# Reshaping a minibinder for nitrilotriacetate monooxygenase component B

The target is nitrilotriacetate monooxygenase component B from Ornithinimicrobiaceae.

Target sequence: MTPGGPTPEPVDPAVYRLAMGRFASGVAVVTARLRGHDVALTVDTLTSVSLDPVLLLVSLHPEARVLEAVEDGSPLGISVLTSRQRWVAEWLGEVGRPLHDQLGRVPHHHGPATGTALVDDALATFECRTVDVREAGDHHLVLGEVVALEARPTDNGALVHYRGRLGELR

Starting binder: RITIDDIDNRMDLYSFLYELFGPDGISDEDFRAMSARVDAEEAAASAGLSDEERRERFKANRIDRLIRIARILGNDELLAYL

Structure prediction before any mutation:
């Protein structure tokens, strides 16, 4: 019997997911290099961390191939998706996607600074060196220092995740 | 939604086809044939074209490209749409 007083009941993760769905987020593809192959995953967990130095962060599932790649020393690529790229988000975010040739159907190029894949015609792209990888509960936080970036001038709207669905903001 | 008039580049082309056929509507064999044709056409483009000139050329050829893709896919419905 552990000493001490009563502890609060844990929050139900399903209720938590519903509540967090009220927080609209952008949608991005995170890429890395694993043993000579591009690996990619759709995320809605991208956040800005610092302007000096310039840092961003993503939260990744422990089974993500991108996490395996960055733990093995890979740099990180980030592509912020437009409203025209919903199919990319669905293609790279669905359970059961083939692990090999993940970007074979997705128009892309490799960044000049890191060689990581960047989705063609994205709203913005970032190339990062990996600064830190930290376990946080059932996920890992990956901190990246931005070493190259591009923001595309376009009329296309941002792809948005809201209440478990993909939509757009113009 | 992406229309034929919106097709300015390879991403727009694939987004249009995705809207039309869905995520599993193009076989791996047909996708390889289609992407090889698009790659060959882009490689035949002048290495000296600006990004704007490439977009303009890509857009100008969109109907003929879609006809060729419809033939690769064996899709009479797409041909009729065009």
């Amino acid at each position: 019997m552990t000493p001490g007083g009563p502890t609060p009941e844990p929050v139900d993760p399903a209720v938590y997911r519903l509540a967090m769905g009220r927080f609209a987020s952008g949608v991005a593809v995170v890429t890395a290099r694993l043993r000579g192959h591009d690996v990619a995953l759709t995320v809605d967990t991208l956040t800005s961390v610092s302007l000096d130095p310039v840092l961003l962060l993503v939260s990744l599932h422990p089974e993500a191939r991108v996490l395996e790649a960055v733990e093995d020393g890979s740099p990180l690529g980030i592509s912020v998706l437009t409203s025209r790229q919903r199919w990319v988000a669905e293609w790279l975010g669905e359970v059961g996607r083939p692990l090999h040739d993940q970007l074979g159907r997705v128009p892309h190029h490799h960044g000049p600074a890191t060689g990581t894949a960047l989705v063609d015609d994205a709203l913005a792209t970032f190339e990062c060196r990996t600064v830190d990888v930290r376990e946080a509960g059932d996920h890992h936080l990956v901190l990246g220092e931005v070493v190259a970036l591009e923001a595309r001038p376009t009329d296309n709207g941002a792809l948005v995740h809201y209440r478990g669905r993909l939509g757009e903001l113009r | 939604r992406i229309t034929i008039d919106d097709i300015d580049n390879r991403m727009d082309l694939y987004s249009f086809l995705y809207e039309l056929f869905g995520p599993d509507g193009i076989s791996d064999e047909d996708f390889r044939a289609m992407s090889a044709r698009v790659d060959a056409e882009e490689a035949a483009a002048s290495a000296g074209l600006s990004d704007e000139e490439r977009r303009e050329r890509f857009k100008a050829n969109r109907i003929d490209r879609l006809i060729r893709i419809a033939r690769i896919l064996g899709n009479d419905e797409l041909l009729a749409y065009l």

Every structure and outcome here is a computed prediction, not a laboratory measurement.

## Trial 1: S15G + S35R

With S15G + S35R, predicted binding is weaker. The binder's Ser15 hydrogen-bonds to the target's Trp87 and Arg84 backbone, while Ser35 has no steady partner. Glycine removes the hydroxyl, but the variant cannot be placed confidently, leaving each swap's role unclear. The starting design remains the current lead.

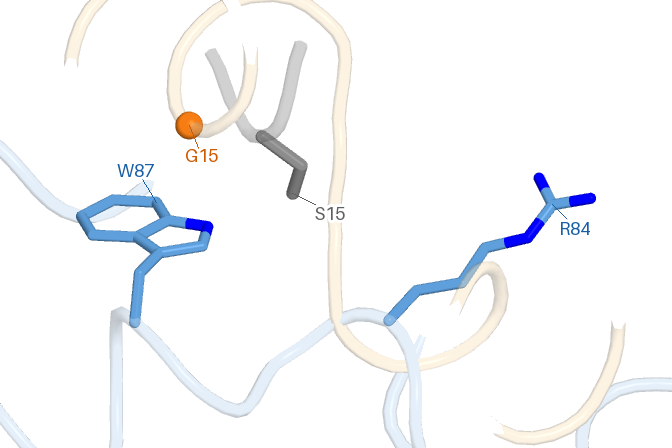
S15G near target Arg84 and Trp87, overlaid on the earlier pose, with the old side chain gray, the new one orange and target residues blue. The close-ups each come from a single predicted structure, whose polar contacts are dashed; the discussion ignores those that don't recur across predictions.

## Trial 2: N9S + S35R

N9S + S35R is predicted to bind far better and becomes the current lead. The binder's Ser9 keeps the hydrogen bond Asn9 made to target Asp121. In helix 2, Arg35 reaches where serine did not, forming a salt bridge with target Asp101 and both packing against Gly104 and hydrogen-bonding to its backbone.

Binder Arg55 also pairs with Asp121, although binder Asp12 now sits near that like charge. Arginine's reach plausibly helps, but the swaps share the credit.

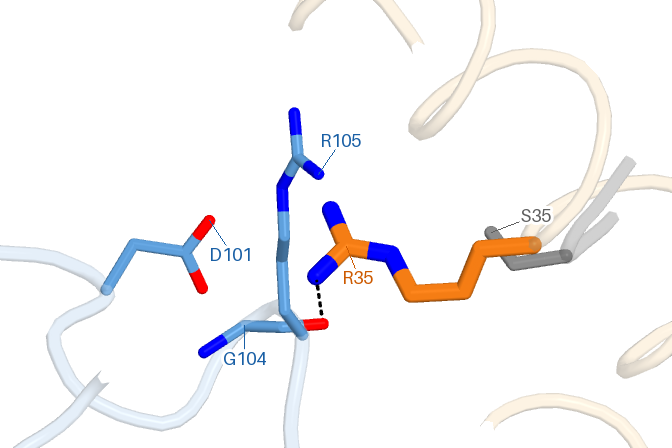
S35R beside target Asp101, Gly104 and Arg105.

## Trial 3: S15G + R68S

Computed binding goes up with S15G + R68S, and both are carried forward. The binder's Gly15, in helix 1, only grazes target Trp87, and position 68 has no steady target contact before or after.

Elsewhere, binder Met11 gains packing against target Asp120, and Pro23 against Trp91. Binder Ile2 and Asp6 stop packing on target Arg84, with Asp6 trading its salt bridge for a backbone hydrogen bond. Glycine may let the helix settle differently. Gly15 and Arg35 also appeared together in the first trial, so their surroundings seem to matter.

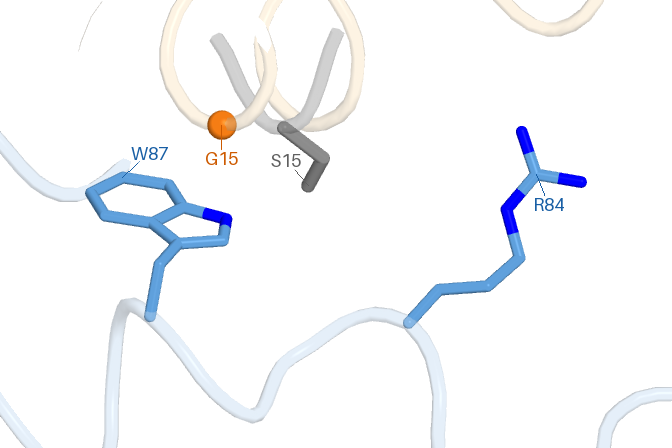
S15G next to target Arg84 and Trp87.

## Trial 4: I2Q + M11Y

I2Q + M11Y makes the modelled interaction much weaker, with no reliable pose. The binder's Ile2 only brushes the target, but Met11 nestles among target Gln85, Trp87, Pro107 and Asp120. A rigid tyrosine ring may be too bulky there.

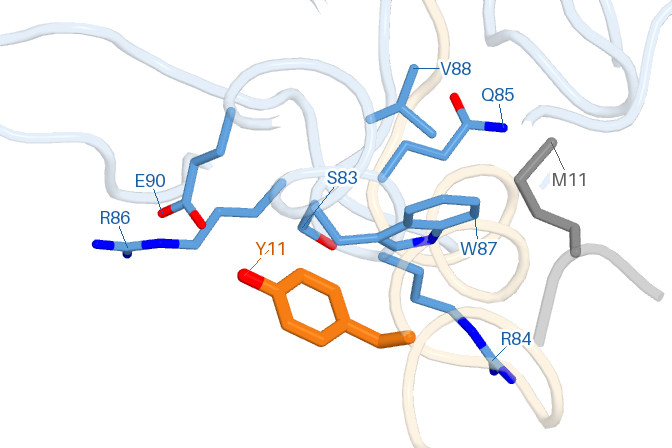
M11Y overlaid on the earlier pose, along the target stretch from Ser83 to Val88 and near Glu90.

## Trial 5: D8L + F31Y

Under D8L + F31Y, computed binding drops sharply and the binder's placement becomes uncertain. In the current lead, Asp8 lies at the edge of target Arg84, and Phe31 packs against target Arg105. Losing a negative charge near one arginine or adding a hydroxyl near the other could be responsible.

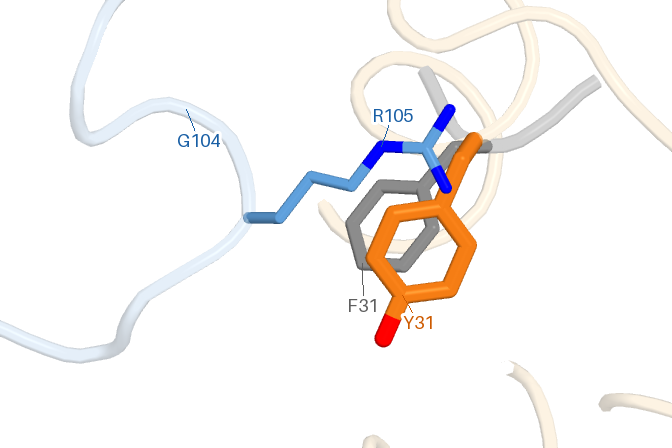
F31Y overlaid on the earlier pose beside target Gly104 and Arg105.

## Trial 6: D12W + D28Q + F31E

D12W + D28Q + F31E is computed to be highly unfavorable, and no dependable pose emerges. The binder gives up Asp12's salt bridge to target Arg84, along with Asp28's salt bridge and Phe31's ring packing at target Arg105. Stripping partners from both arginines probably costs more than a new glutamate can repay.

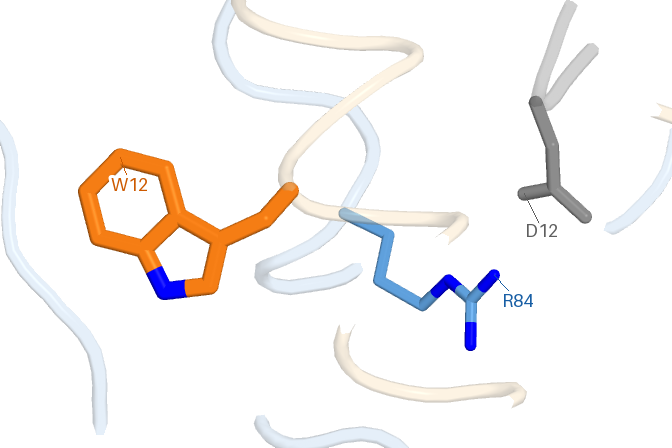
D12W overlaid on the earlier pose near target Arg84.

## Trial 7: I2T + R35K

Predicted binding is far weaker for I2T + R35K, which finds no convincing position on the target. Binder Ile2 is peripheral, whereas Arg35 packs against target Gly104 and hydrogen-bonds to its backbone. Lysine keeps the charge but lacks arginine's flat, branched tip, so shape may matter here.

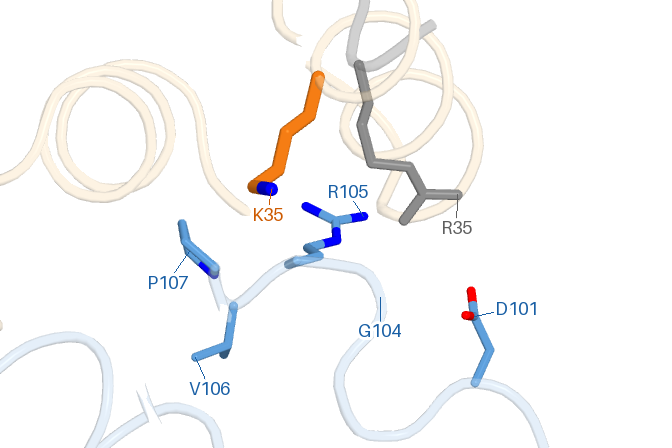
R35K overlaid on the earlier pose, with target Asp101, Gly104, Arg105, Val106 and Pro107.

## Trial 8: I2Q + G15Y

I2Q + G15Y is predicted to bind much worse, and its pose is unresolved. Both original binder residues touch target Trp87 only lightly. For glycine, that need not mean spare room: a tyrosine could push helix 1 away, though I2Q may also contribute.

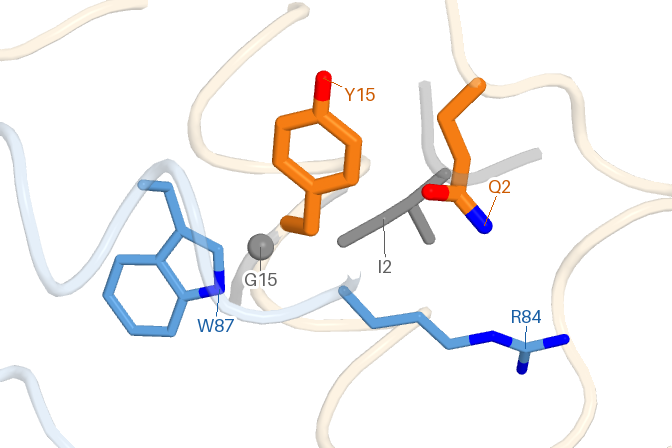
G15Y and I2Q with target Arg84 and Trp87.

## Trial 9: I2V + Y18F

The modelled interaction gets weaker with I2V + Y18F. The binder's Phe18 still packs against target Trp87 and Trp91, but cannot make Tyr18's hydrogen bond to Glu90. Val2 loses isoleucine's faint contacts. The missing hydroxyl is the likelier cause, and the current lead stands.

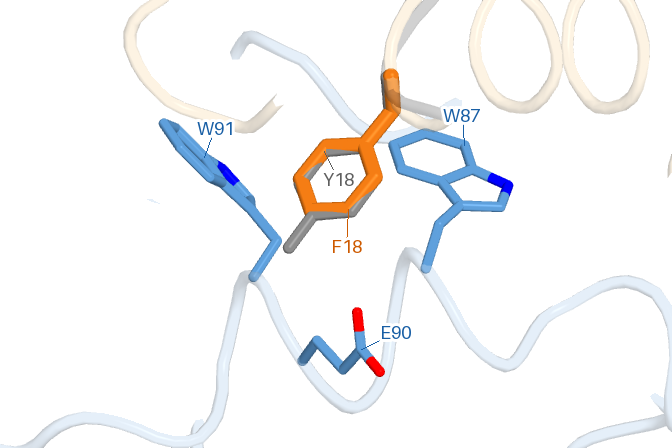
Y18F among target Trp87, Glu90 and Trp91.

## Trial 10: D28L + F31Y

Computed binding goes down steeply with D28L + F31Y, leaving no trustworthy pose. Both binder positions face target Arg105, and leucine cannot replace Asp28's salt bridge. F31Y has now featured in two large losses, though never alone.

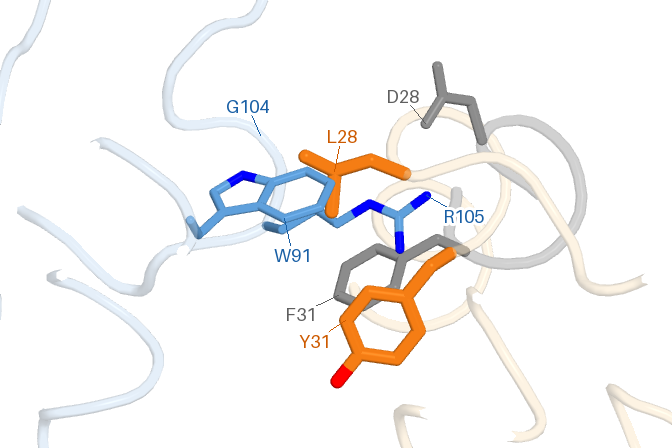
D28L and F31Y overlaid on the earlier pose, near target Trp91, Gly104 and Arg105.

## Trial 11: F31D + R55Y

For F31D + R55Y, predicted binding is much weaker. Binder Asp31 stays against target Arg105 and even adds a salt bridge. However, Arg35 shifts from target Gly104 to Arg105, and Tyr55 loses Arg55's light contact with target Asp121. A new charge pair apparently does not offset these changes and the loss of the broad aromatic face.

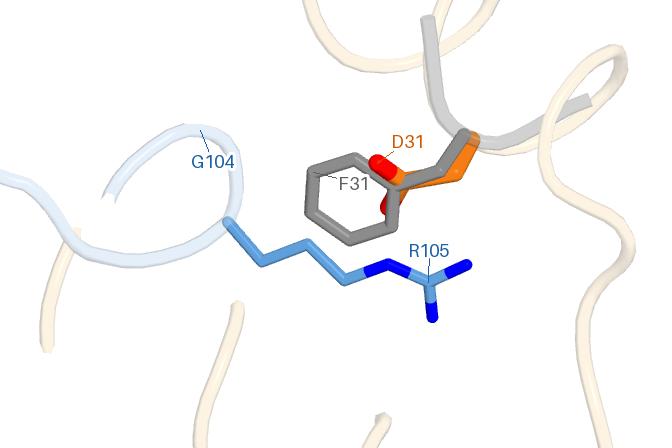
F31D next to target Gly104 and Arg105.

## Trial 12: I2Y + F31Q

I2Y + F31Q is computed to be unfavorable. Binder Tyr2 engages more than isoleucine did, packing against target Arg84 and Trp87 and hydrogen-bonding to the Arg84 backbone. Gln31 still rests on target Arg105.

Yet binder Tyr18 loses its bond to target Glu90, and the backbone bond to Arg105 passes from binder Ile26 to Pro23. Gains at the tail may come at the center's expense.

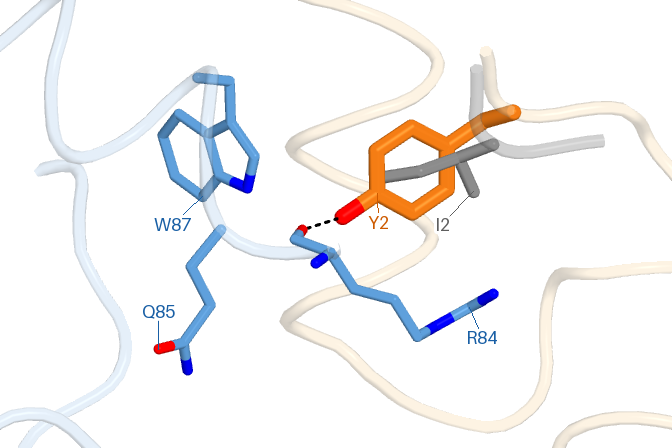
I2Y alongside target Arg84, Gln85 and Trp87.

## Trial 13: M11N + L20F + R57A

With M11N + L20F + R57A, the modelled interaction gets stronger, making this the current lead. Where Met11 only packed, the binder's Asn11 hydrogen-bonds to target Gln85, Asp121 and the Asp120 backbone. It also bonds to Trp87 through its own backbone and keeps the packing against Pro107.

A compact amide that both donates and accepts hydrogen bonds seems to suit this polar pocket. Binder positions 20 and 57 make no lasting target contact either way, but could help through the fold.

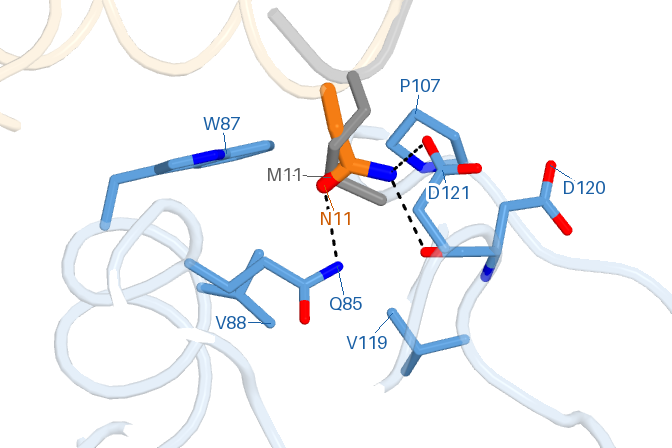
M11N amid target Gln85, Trp87, Val88, Pro107, Val119, Asp120 and Asp121.

## Trial 14: N11Y + G15F

N11Y + G15F is predicted to bind far worse, with no clear pose. The swaps remove binder Asn11's amide and put rings at two positions beside target Trp87. Crowding would fit the earlier tyrosine results at both sites.

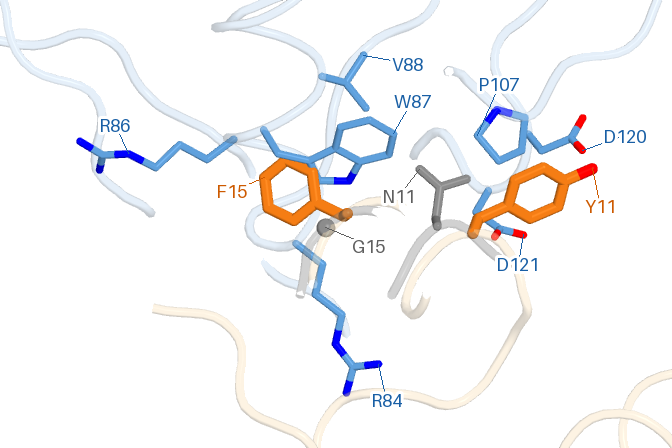
N11Y and G15F overlaid on the earlier pose, with target Arg84, Trp87, Pro107, Asp120 and Asp121.

## Trial 15: I2H + P23L + R35Q

Computed binding falls substantially with I2H + P23L + R35Q. Binder His2 packs against target Arg84 and bonds to its backbone, Leu23 extends proline's Trp91 packing to Glu90, and Gln35 keeps the bond to Gly104. Binder Asp24 even gains a salt bridge with target Arg97.

These contacts do not explain the loss. Giving up arginine's charge or proline's loop rigidity might.

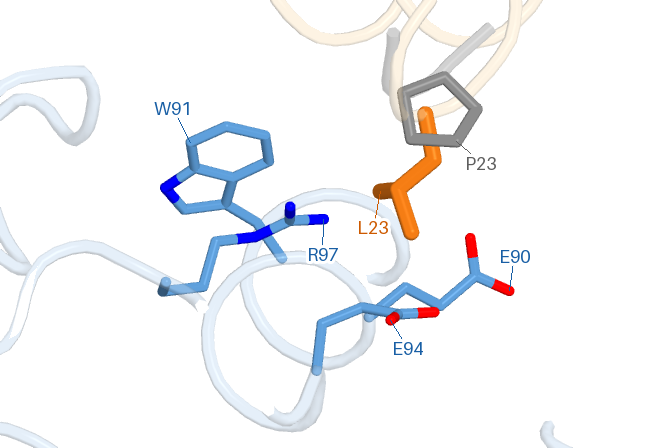
P23L near target Glu90, Trp91, Glu94 and Arg97.

## Trial 16: N11D + Y14W

N11D + Y14W leaves the modelled interaction far weaker and the pose undetermined. Aspartate replaces binder Asn11's hydrogen-bond donor with a negative charge beside target Asp120 and Asp121, inviting repulsion. Tryptophan may also overfill the space where binder Tyr14 packs against target Trp87 and Pro107.

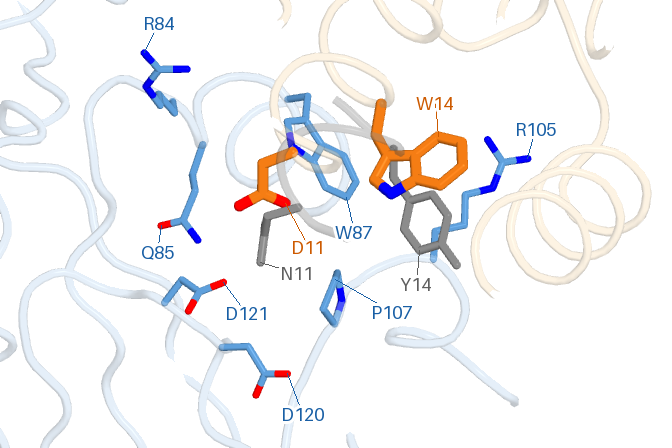
N11D and Y14W overlaid on the earlier pose, with target Gln85, Trp87, Pro107, Asp120 and Asp121.

## The final design

The best design comes from trial 13 and carries N9S + M11N + S15G + L20F + S35R + R57A + R68S. It is predicted to bind far better than the start, with a confidently modelled interface.

Final binder: RITIDDIDSRNDLYGFLYEFFGPDGISDEDFRAMRARVDAEEAAASAGLSDEERREAFKANRIDRLISIARILGNDELLAYL

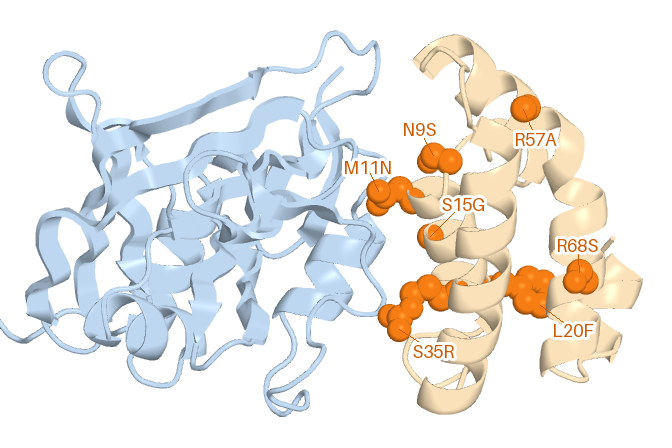
The whole final complex, with the target pale blue, the binder pale orange and side chains that differ from the start as orange spheres.

## What this target wants

Since every trial combines swaps, single-position preferences are inferences. Along binder helix 1, the predictions favor a small, neutral amide at 11 for the pocket lined by target Gln85, Asp120 and Asp121, and glycine at 15. Tyr14 and Tyr18 cover target Trp87, with Tyr18 also bonding to Glu90 and joining Pro23 against Trp91.

The target's arginines call for complementary partners: binder Asp8 and Asp12 for Arg84, and Asp28, the Phe31 ring and the Ile26 backbone for Arg105. Arginine is favored at binder position 35, by target Gly104, and at 55, by target Asp121.

The predictions argue against bulky rings at binder positions 11 and 15, a negative charge at 11, and giving up Tyr18's hydroxyl, the acids at 12 and 28, Phe31 or Arg35. Extra contacts at the binder's tail do not appear to make up for disturbing these anchors.